Client: An exposed leucine on a helix lies at the heart of the site on my target, a UPF0033 domain-containing protein. The binder is a nanobody, with residues numbered sequentially along each chain rather than by an antibody scheme.

Target: MATKVLDCKGLQCPQPRLKMTLESLSMKAGDILECVADCSTFETDVREWCRNSKKALLWFKNEANSTKRCQVRI

Starting nanobody: EVQLVESGGRLVRTGGSLRLSCAASGFTYDIILMGWFRQAPGKEREVVAAIIPIFGETTHASFVKGRFTISRDNAKNTVYLQMNSLKPEDTAVYYCAALDHDSLFSSPEPYYWGQGTQVTVSS

Computed backbone of the complex, before any changes:
């Protein structure tokens, strides 16, 4: 099991979620993808992606300065 | 109609190089992701490399890191796969695939597929 972290602060939505989709293509089943972003639709984008792709959203949380962070199991 | 047309596959010797091309046409919705997949006989298709055309962001499968490079020409709606240091285990049919904005909601797997181009690497 490996964890990859994407720093997407400063990017406009839906770019952070698209980068998660891209990175997931080269990851192994069971690996953890973590992403941090500060754009307004990030939570909605991630939850929809996980639902449609059957990936497990492990957690999603809000942090300081409008930053949001999540982990998804691939 | 939506079309992805691959070209460039051929027979090459071990250690050789090859450049594949994939031209996209007929898409009604924005193309969000394009990529190269391969399938050897008796094996499942596997990702080789992919790109988000509007950002130029790429990923490459770990087995091809350093040998293959995906690139794009947005004016032509075309992506390329530069393949260097080819090995016999790279022998496969290489498919171009795409995900448009509408199909983004259905799965992580690309929805549109080309016909494939054969790459054969001889020892």
């Amino acid at each position: 099991m490996a964890t990859k972290v994407l720093d997407c602060k400063g990017l406009q939505c839906p770019q952070p979620r698209l980068k998660m989709t891209l990175e997931s293509l080269s990851m192994k089943a069971g690996d953890i993808l973590e992403c941090v972003a500060d754009c307004s639709t990030f939570e909605t984008d991630v939850r929809e992606w996980c639902r449609n792709s059957k990936k497990a959203l492990l957690w999603f949380k809000n942090e300081a300065n409008s930053t949001k962070r999540c982990q998804v199991r691939i | 109609e939506v079309q992805l047309v691959e070209s460039g596959g051929r027979l090459v010797r071990t250690g050789g190089s090859l450049r594949l091309s994939c031209a996209a046409s007929g898409f009604t919705y924005d193309i969000i992701l394009m990529g190269w997949f391969r399938q050897a006989p008796g094996k499942e298709r596997e990702v080789v490399a992919a790109i988000i055309p509007i950002f130029g962001e790429t990923t490459h499968a770990s087995f091809v890191k350093g040998r293959f490079t995906i690139s794009r020409d947005n004016a032509k709606n075309t992506v390329y796969l530069q393949m260097n240091s080819l090995k016999p285990e790279d022998t496969a049919v290489y498919y171009c695939a795409a995900l448009d904005h509408d199909s983004l909601f259905s799965s992580p797997e690309p929805y549109y597929w080309g016909q494939g181009t054969q790459v054969t690497v001889s020892s």

Consultant: That is target Leu22, which meets binder Leu33 in CDR1 and Ile52 and Thr59 in CDR2. The same helix presents Gln15, Leu18, Lys19 and Leu25. All structures and changes in binding here are computed predictions, not measurements.

Client: Binder Ala50 grazes target Leu22 and Leu25, and its neighbor Ile51 grazes Leu22. What does A50I/I51Y do?

Consultant: Predicted binding is weaker than for the start, with no reliable pose. The added bulk may crowd this part of CDR2, though either substitution could be responsible.

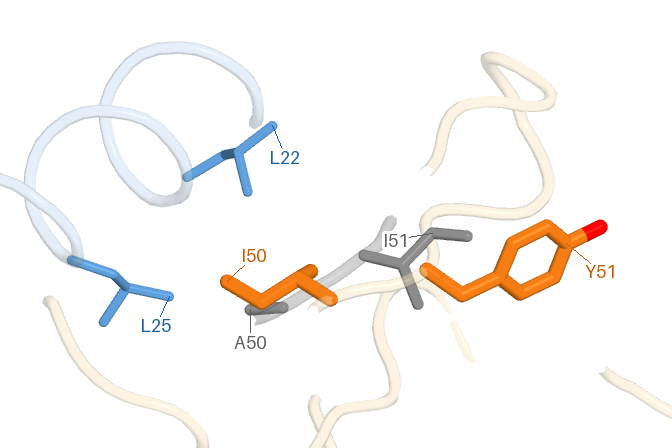
A50I/I51Y near target Leu22 and Leu25, with old side chains gray, new ones orange and target residues blue. The close-ups each come from a single predicted structure, whose polar contacts are dashed; some don't hold up in repeat predictions, and the text doesn't count them.

Client: What about T58V/L104I? Binder Thr58 lightly touches target Leu22, and Leu104 in CDR3 brushes target Arg17 and Leu18.

Consultant: It scores level with the start, which stays. Val58 and Ile104 remain marginal contacts, and binder Glu57 gains a hydrogen bond to target Gln15 without evident benefit.

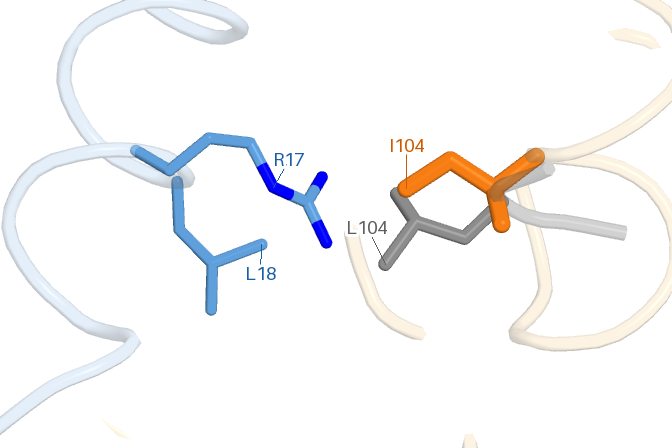
L104I beside target Arg17 and Leu18.

Client: And I52W/S106Y? Binder Ile52 rests against target Leu18, Lys19 and Leu22, while Ser106 in CDR3 just reaches target Asn52.

Consultant: The modelled interface deteriorates, leaving no trustworthy placement. Tryptophan may be too large for the space isoleucine fills, but the tyrosine could also contribute.

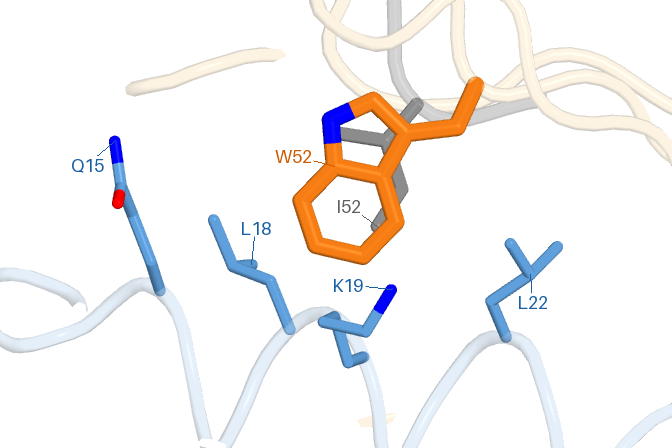
I52W among target Gln15, Leu18, Lys19 and Leu22.

Client: Suppose L104A alone shortens the binder leucine that skims target Arg17 and Leu18?

Consultant: That is predicted to be tolerated, without displacing the start. Ala104 has no lasting contact, and binder Glu57 again hydrogen-bonds to target Gln15. The leucine side chain apparently contributes little here.

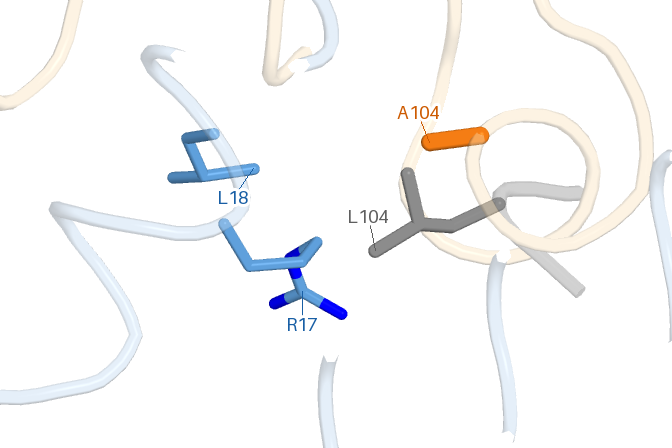
L104A with target Arg17 and Leu18.

Client: T58Y/L104V revisits the light contacts of binder Thr58 with target Leu22, and of binder Leu104 with target Arg17 and Leu18. How does it fare?

Consultant: Predicted binding is essentially unchanged. Both new residues stay peripheral, while binder Phe105 settles against target Arg17. These two positions seem to accept varied sizes.

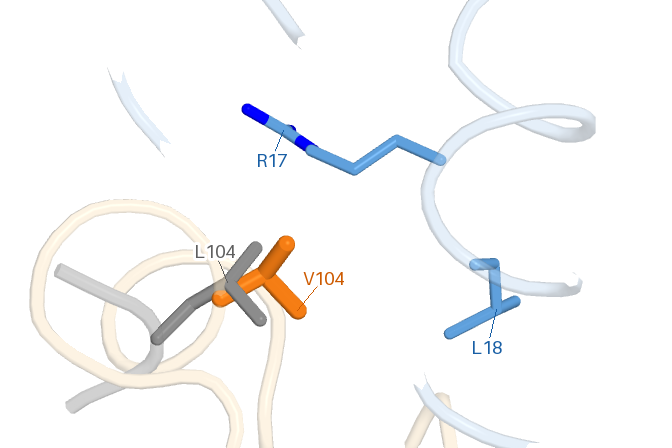
L104V next to target Arg17 and Leu18.

Client: In CDR1, Asp30 has no stable contact, and in CDR3, Phe105 grazes target Glu48 and Asn52. What happens with D30S/F105L?

Consultant: There is neither a predicted gain nor a loss. Ser30 also lacks a partner, and Leu105 brushes target Asn52. Neither the charge nor the ring looks essential in this design.

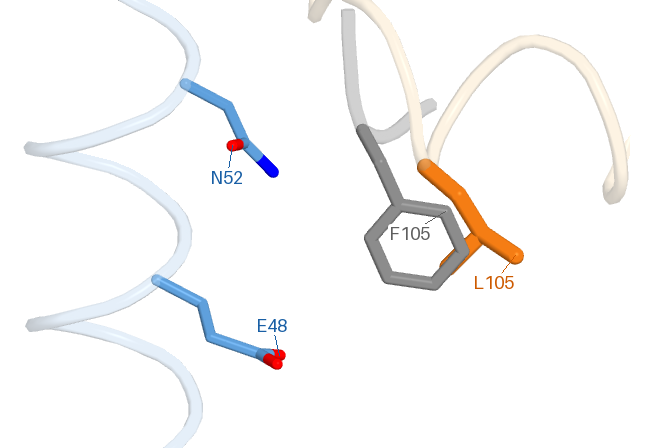
F105L near target Glu48 and Asn52.

Client: How about L33F/L104T? Binder Leu33 lies against target Leu22 and Leu25, with binder Leu104 at the fringe of target Arg17 and Leu18.

Consultant: This mutant scores below the start and cannot be placed with confidence. Since position 104 accepts other substitutions, I suspect the rigid ring at 33 fits poorly against the leucines, although that is not isolated.

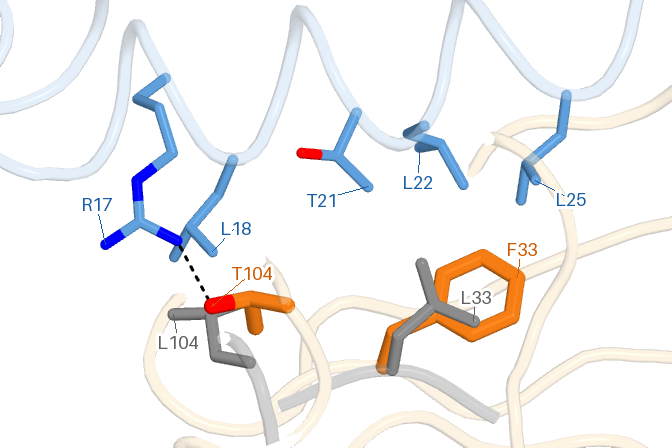
L33F/L104T with target Arg17, Leu18, Thr21, Leu22 and Leu25.

Client: L33Q/P108L replaces that same partner of target Leu22 and Leu25, plus the CDR3 proline resting on target Ser53 and Lys55. What follows?

Consultant: The pair is predicted to be damaging, and no dependable pose emerges. A polar amide may suit the leucine patch poorly, or losing proline may loosen the loop.

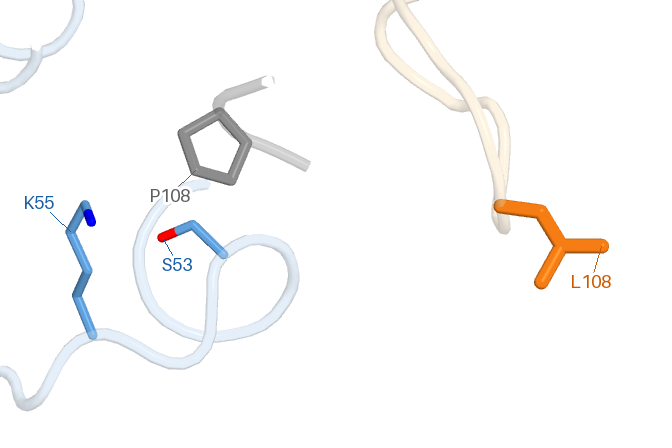
P108L laid onto the earlier design's pose, beside target Ser53 and Lys55.

Client: And F105L/S107R? Both binder residues lightly touch target Asn52, and Phe105 also reaches target Glu48.

Consultant: It scores about the same as the start. Leu105 makes a backbone hydrogen bond to target Asn52, and binder Glu57 bonds to target Gln15, while Arg107 finds no steady partner. Extra hydrogen bonds need not help, perhaps because they replace bonds to water.

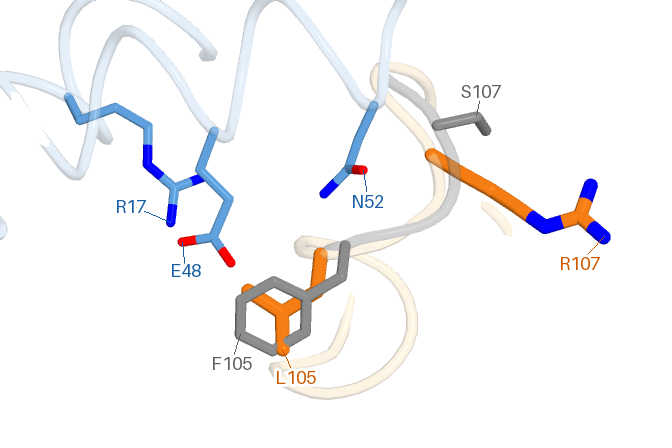
F105L/S107R with target Arg17, Glu48 and Asn52.

Client: What of L33K/F55Y? Binder Leu33 covers target Leu22 and Leu25, and Phe55 in CDR2 leans on target Gln15.

Consultant: Predicted binding is much weaker, with no credible pose, so the start remains the best design so far. Burying lysine's charge against leucines is probably costly. Every mutant replacing Leu33 loses ground, though each carries a second substitution.

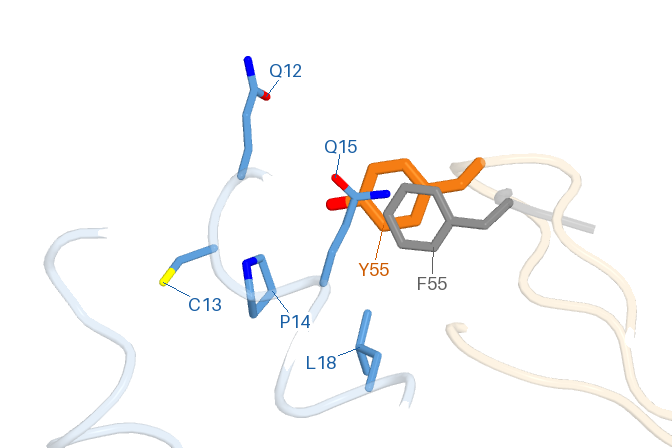
F55Y near target Gln12, Cys13, Pro14, Gln15 and Leu18.

Client: Ile32 in CDR1 sits against target Leu18. What does I32Q do?

Consultant: It brings a predicted gain and becomes the best design so far. Gln32 only skims Leu18, but binder Glu57 now presses on target Leu22, and binder Phe105 on target Arg17. The benefit may come from a small shift in how the nanobody sits.

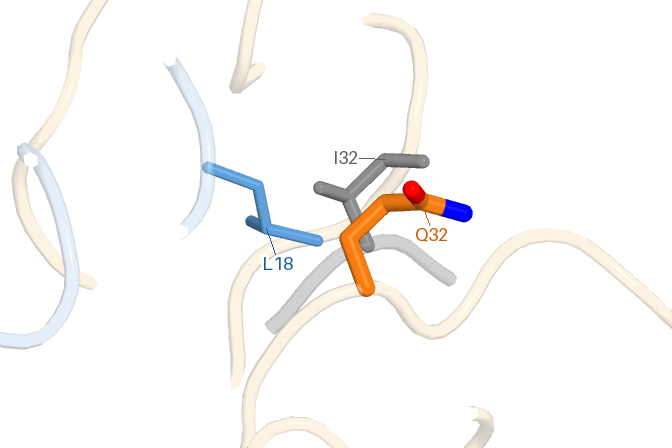
I32Q beside target Leu18.

Client: Keeping Gln32, what about I51V, at the binder isoleucine that grazes target Leu22?

Consultant: That gives a predicted loss, so Ile51 stays. Val51 makes no steady contact, and binder Leu104 loses the packing on target Leu18 that it has in the Gln32 design. Ile51 may support the binder's shape more than it grips the target.

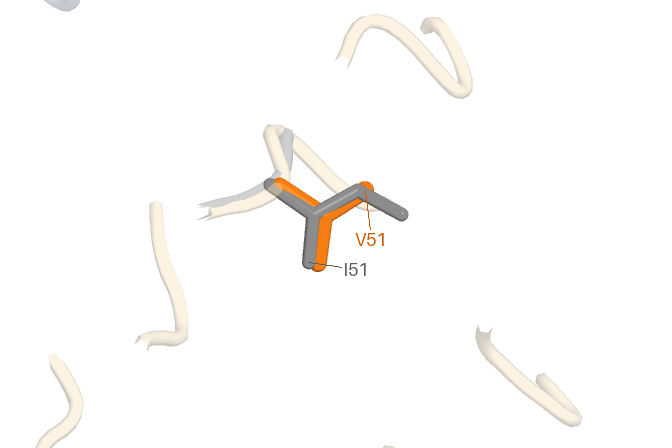
I51V with the old binder laid onto the new pose and no target residue close enough to draw.

Client: And Q32V, replacing the binder glutamine that skims target Leu18?

Consultant: It is predicted to be tolerated, with no advantage, so Gln32 is kept. Val32 nestles against Leu18, while binder Leu33 loses its packing against target Thr21. Polarity therefore seems unnecessary at 32, and the contacts do not explain why isoleucine fares worse.

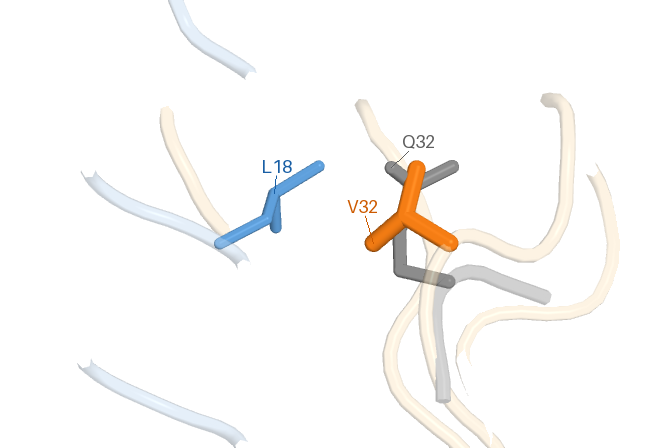
Q32V next to target Leu18.

Client: How does I52P/L104N compare? Both binder residues now lie against target Leu18, and Ile52 also meets target Lys19 and Leu22.

Consultant: It scores far below the best design so far and has no convincing pose. Proline probably sacrifices packing and distorts the CDR2 backbone, although asparagine may share the blame.

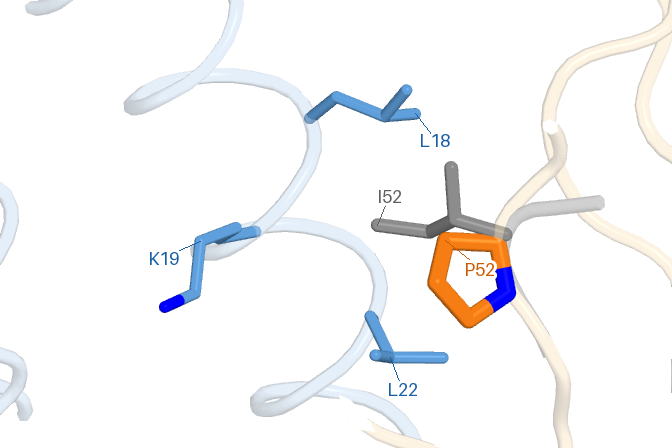
I52P laid onto the earlier design's pose, with target Leu18, Lys19 and Leu22.

Client: Binder Glu57 rests on target Lys19 and Leu22 and forms a salt bridge with that lysine, while binder Ser106 brushes target Asn52. What about E57S/S106P?

Consultant: The modelled interface improves, and both substitutions are carried forward. Ser57 only grazes Lys19 and Leu22, and Pro106 lightly meets target Asn52 and Ser53. Binder Leu33 and Leu104 lose their packing on target Thr21 and Leu18 respectively, and binder Phe105 loses a backbone hydrogen bond to Asn52. These contacts do not explain the gain. Proline might steady CDR3, but neither substitution can be credited alone.

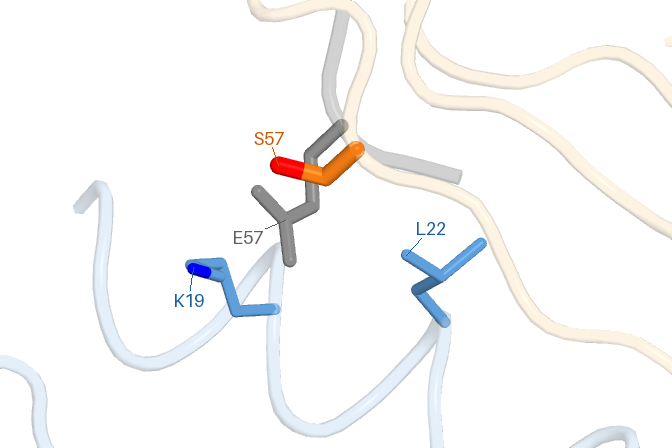
E57S beside target Lys19 and Leu22.

Client: In CDR3, Ser103 just reaches target Thr21, and Pro110 has no lasting contact. What does S103H/P110A do?

Consultant: Predicted binding is stronger, and the pair is kept. Neither new residue holds a target contact, but binder Phe105 now lies against target Trp49, and binder Pro106 against target Thr21. One or both substitutions may let the loop settle differently.

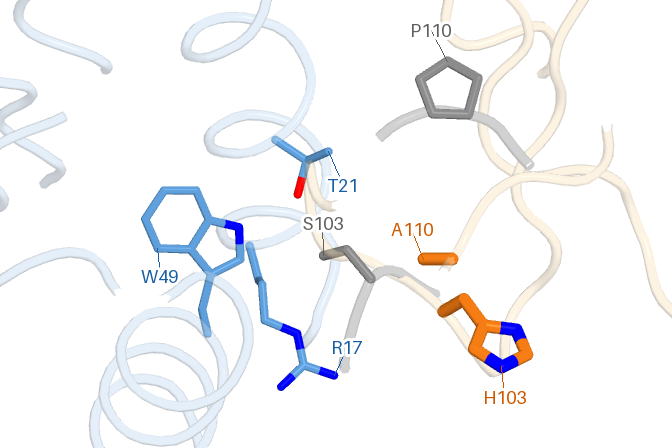
S103H/P110A with target Arg17, Thr21 and Trp49.

Client: Which design is best overall?

Consultant: The one carrying I32Q/E57S/S103H/S106P/P110A. It scores far above the start, with moderate confidence in its predicted interface.

Its sequence: EVQLVESGGRLVRTGGSLRLSCAASGFTYDIQLMGWFRQAPGKEREVVAAIIPIFGSTTHASFVKGRFTISRDNAKNTVYLQMNSLKPEDTAVYYCAALDHDHLFPSPEAYYWGQGTQVTVSS

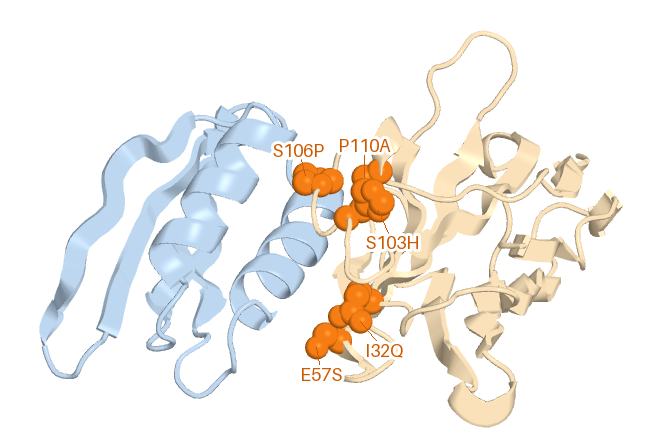
The whole final complex, with the target pale blue, the binder pale orange and side chains that differ from the start as orange spheres.

Client: So what does this target want from a binder?

Consultant: The predictions favor medium-sized aliphatic side chains, binder Leu33 and Ile52 helped by framework Val47, over target Leu18, Leu22 and Leu25. Alongside, the ring of binder Phe55 meets target Gln15, and the small, polar binder Thr59 hydrogen-bonds to target Ser26. CDR3 covers a second patch: Phe105 lies against target Arg17, Glu48, Trp49 and Asn52, and Pro106 against target Thr21, Trp49 and Ser53. Binder Ser107 bonds to the backbone of target Asn52, and the backbone of binder Leu104 to target Thr21.

They also favor glutamine or valine at binder position 32, Ser57 together with Pro106, and His103 together with Ala110. Positions 58 and 104 look permissive, at least in the starting design. They disfavor shortening Ile51 and, judging only from paired substitutions, extra bulk at 50 and 51, aromatic, polar or charged residues at 33, and tryptophan or proline at 52.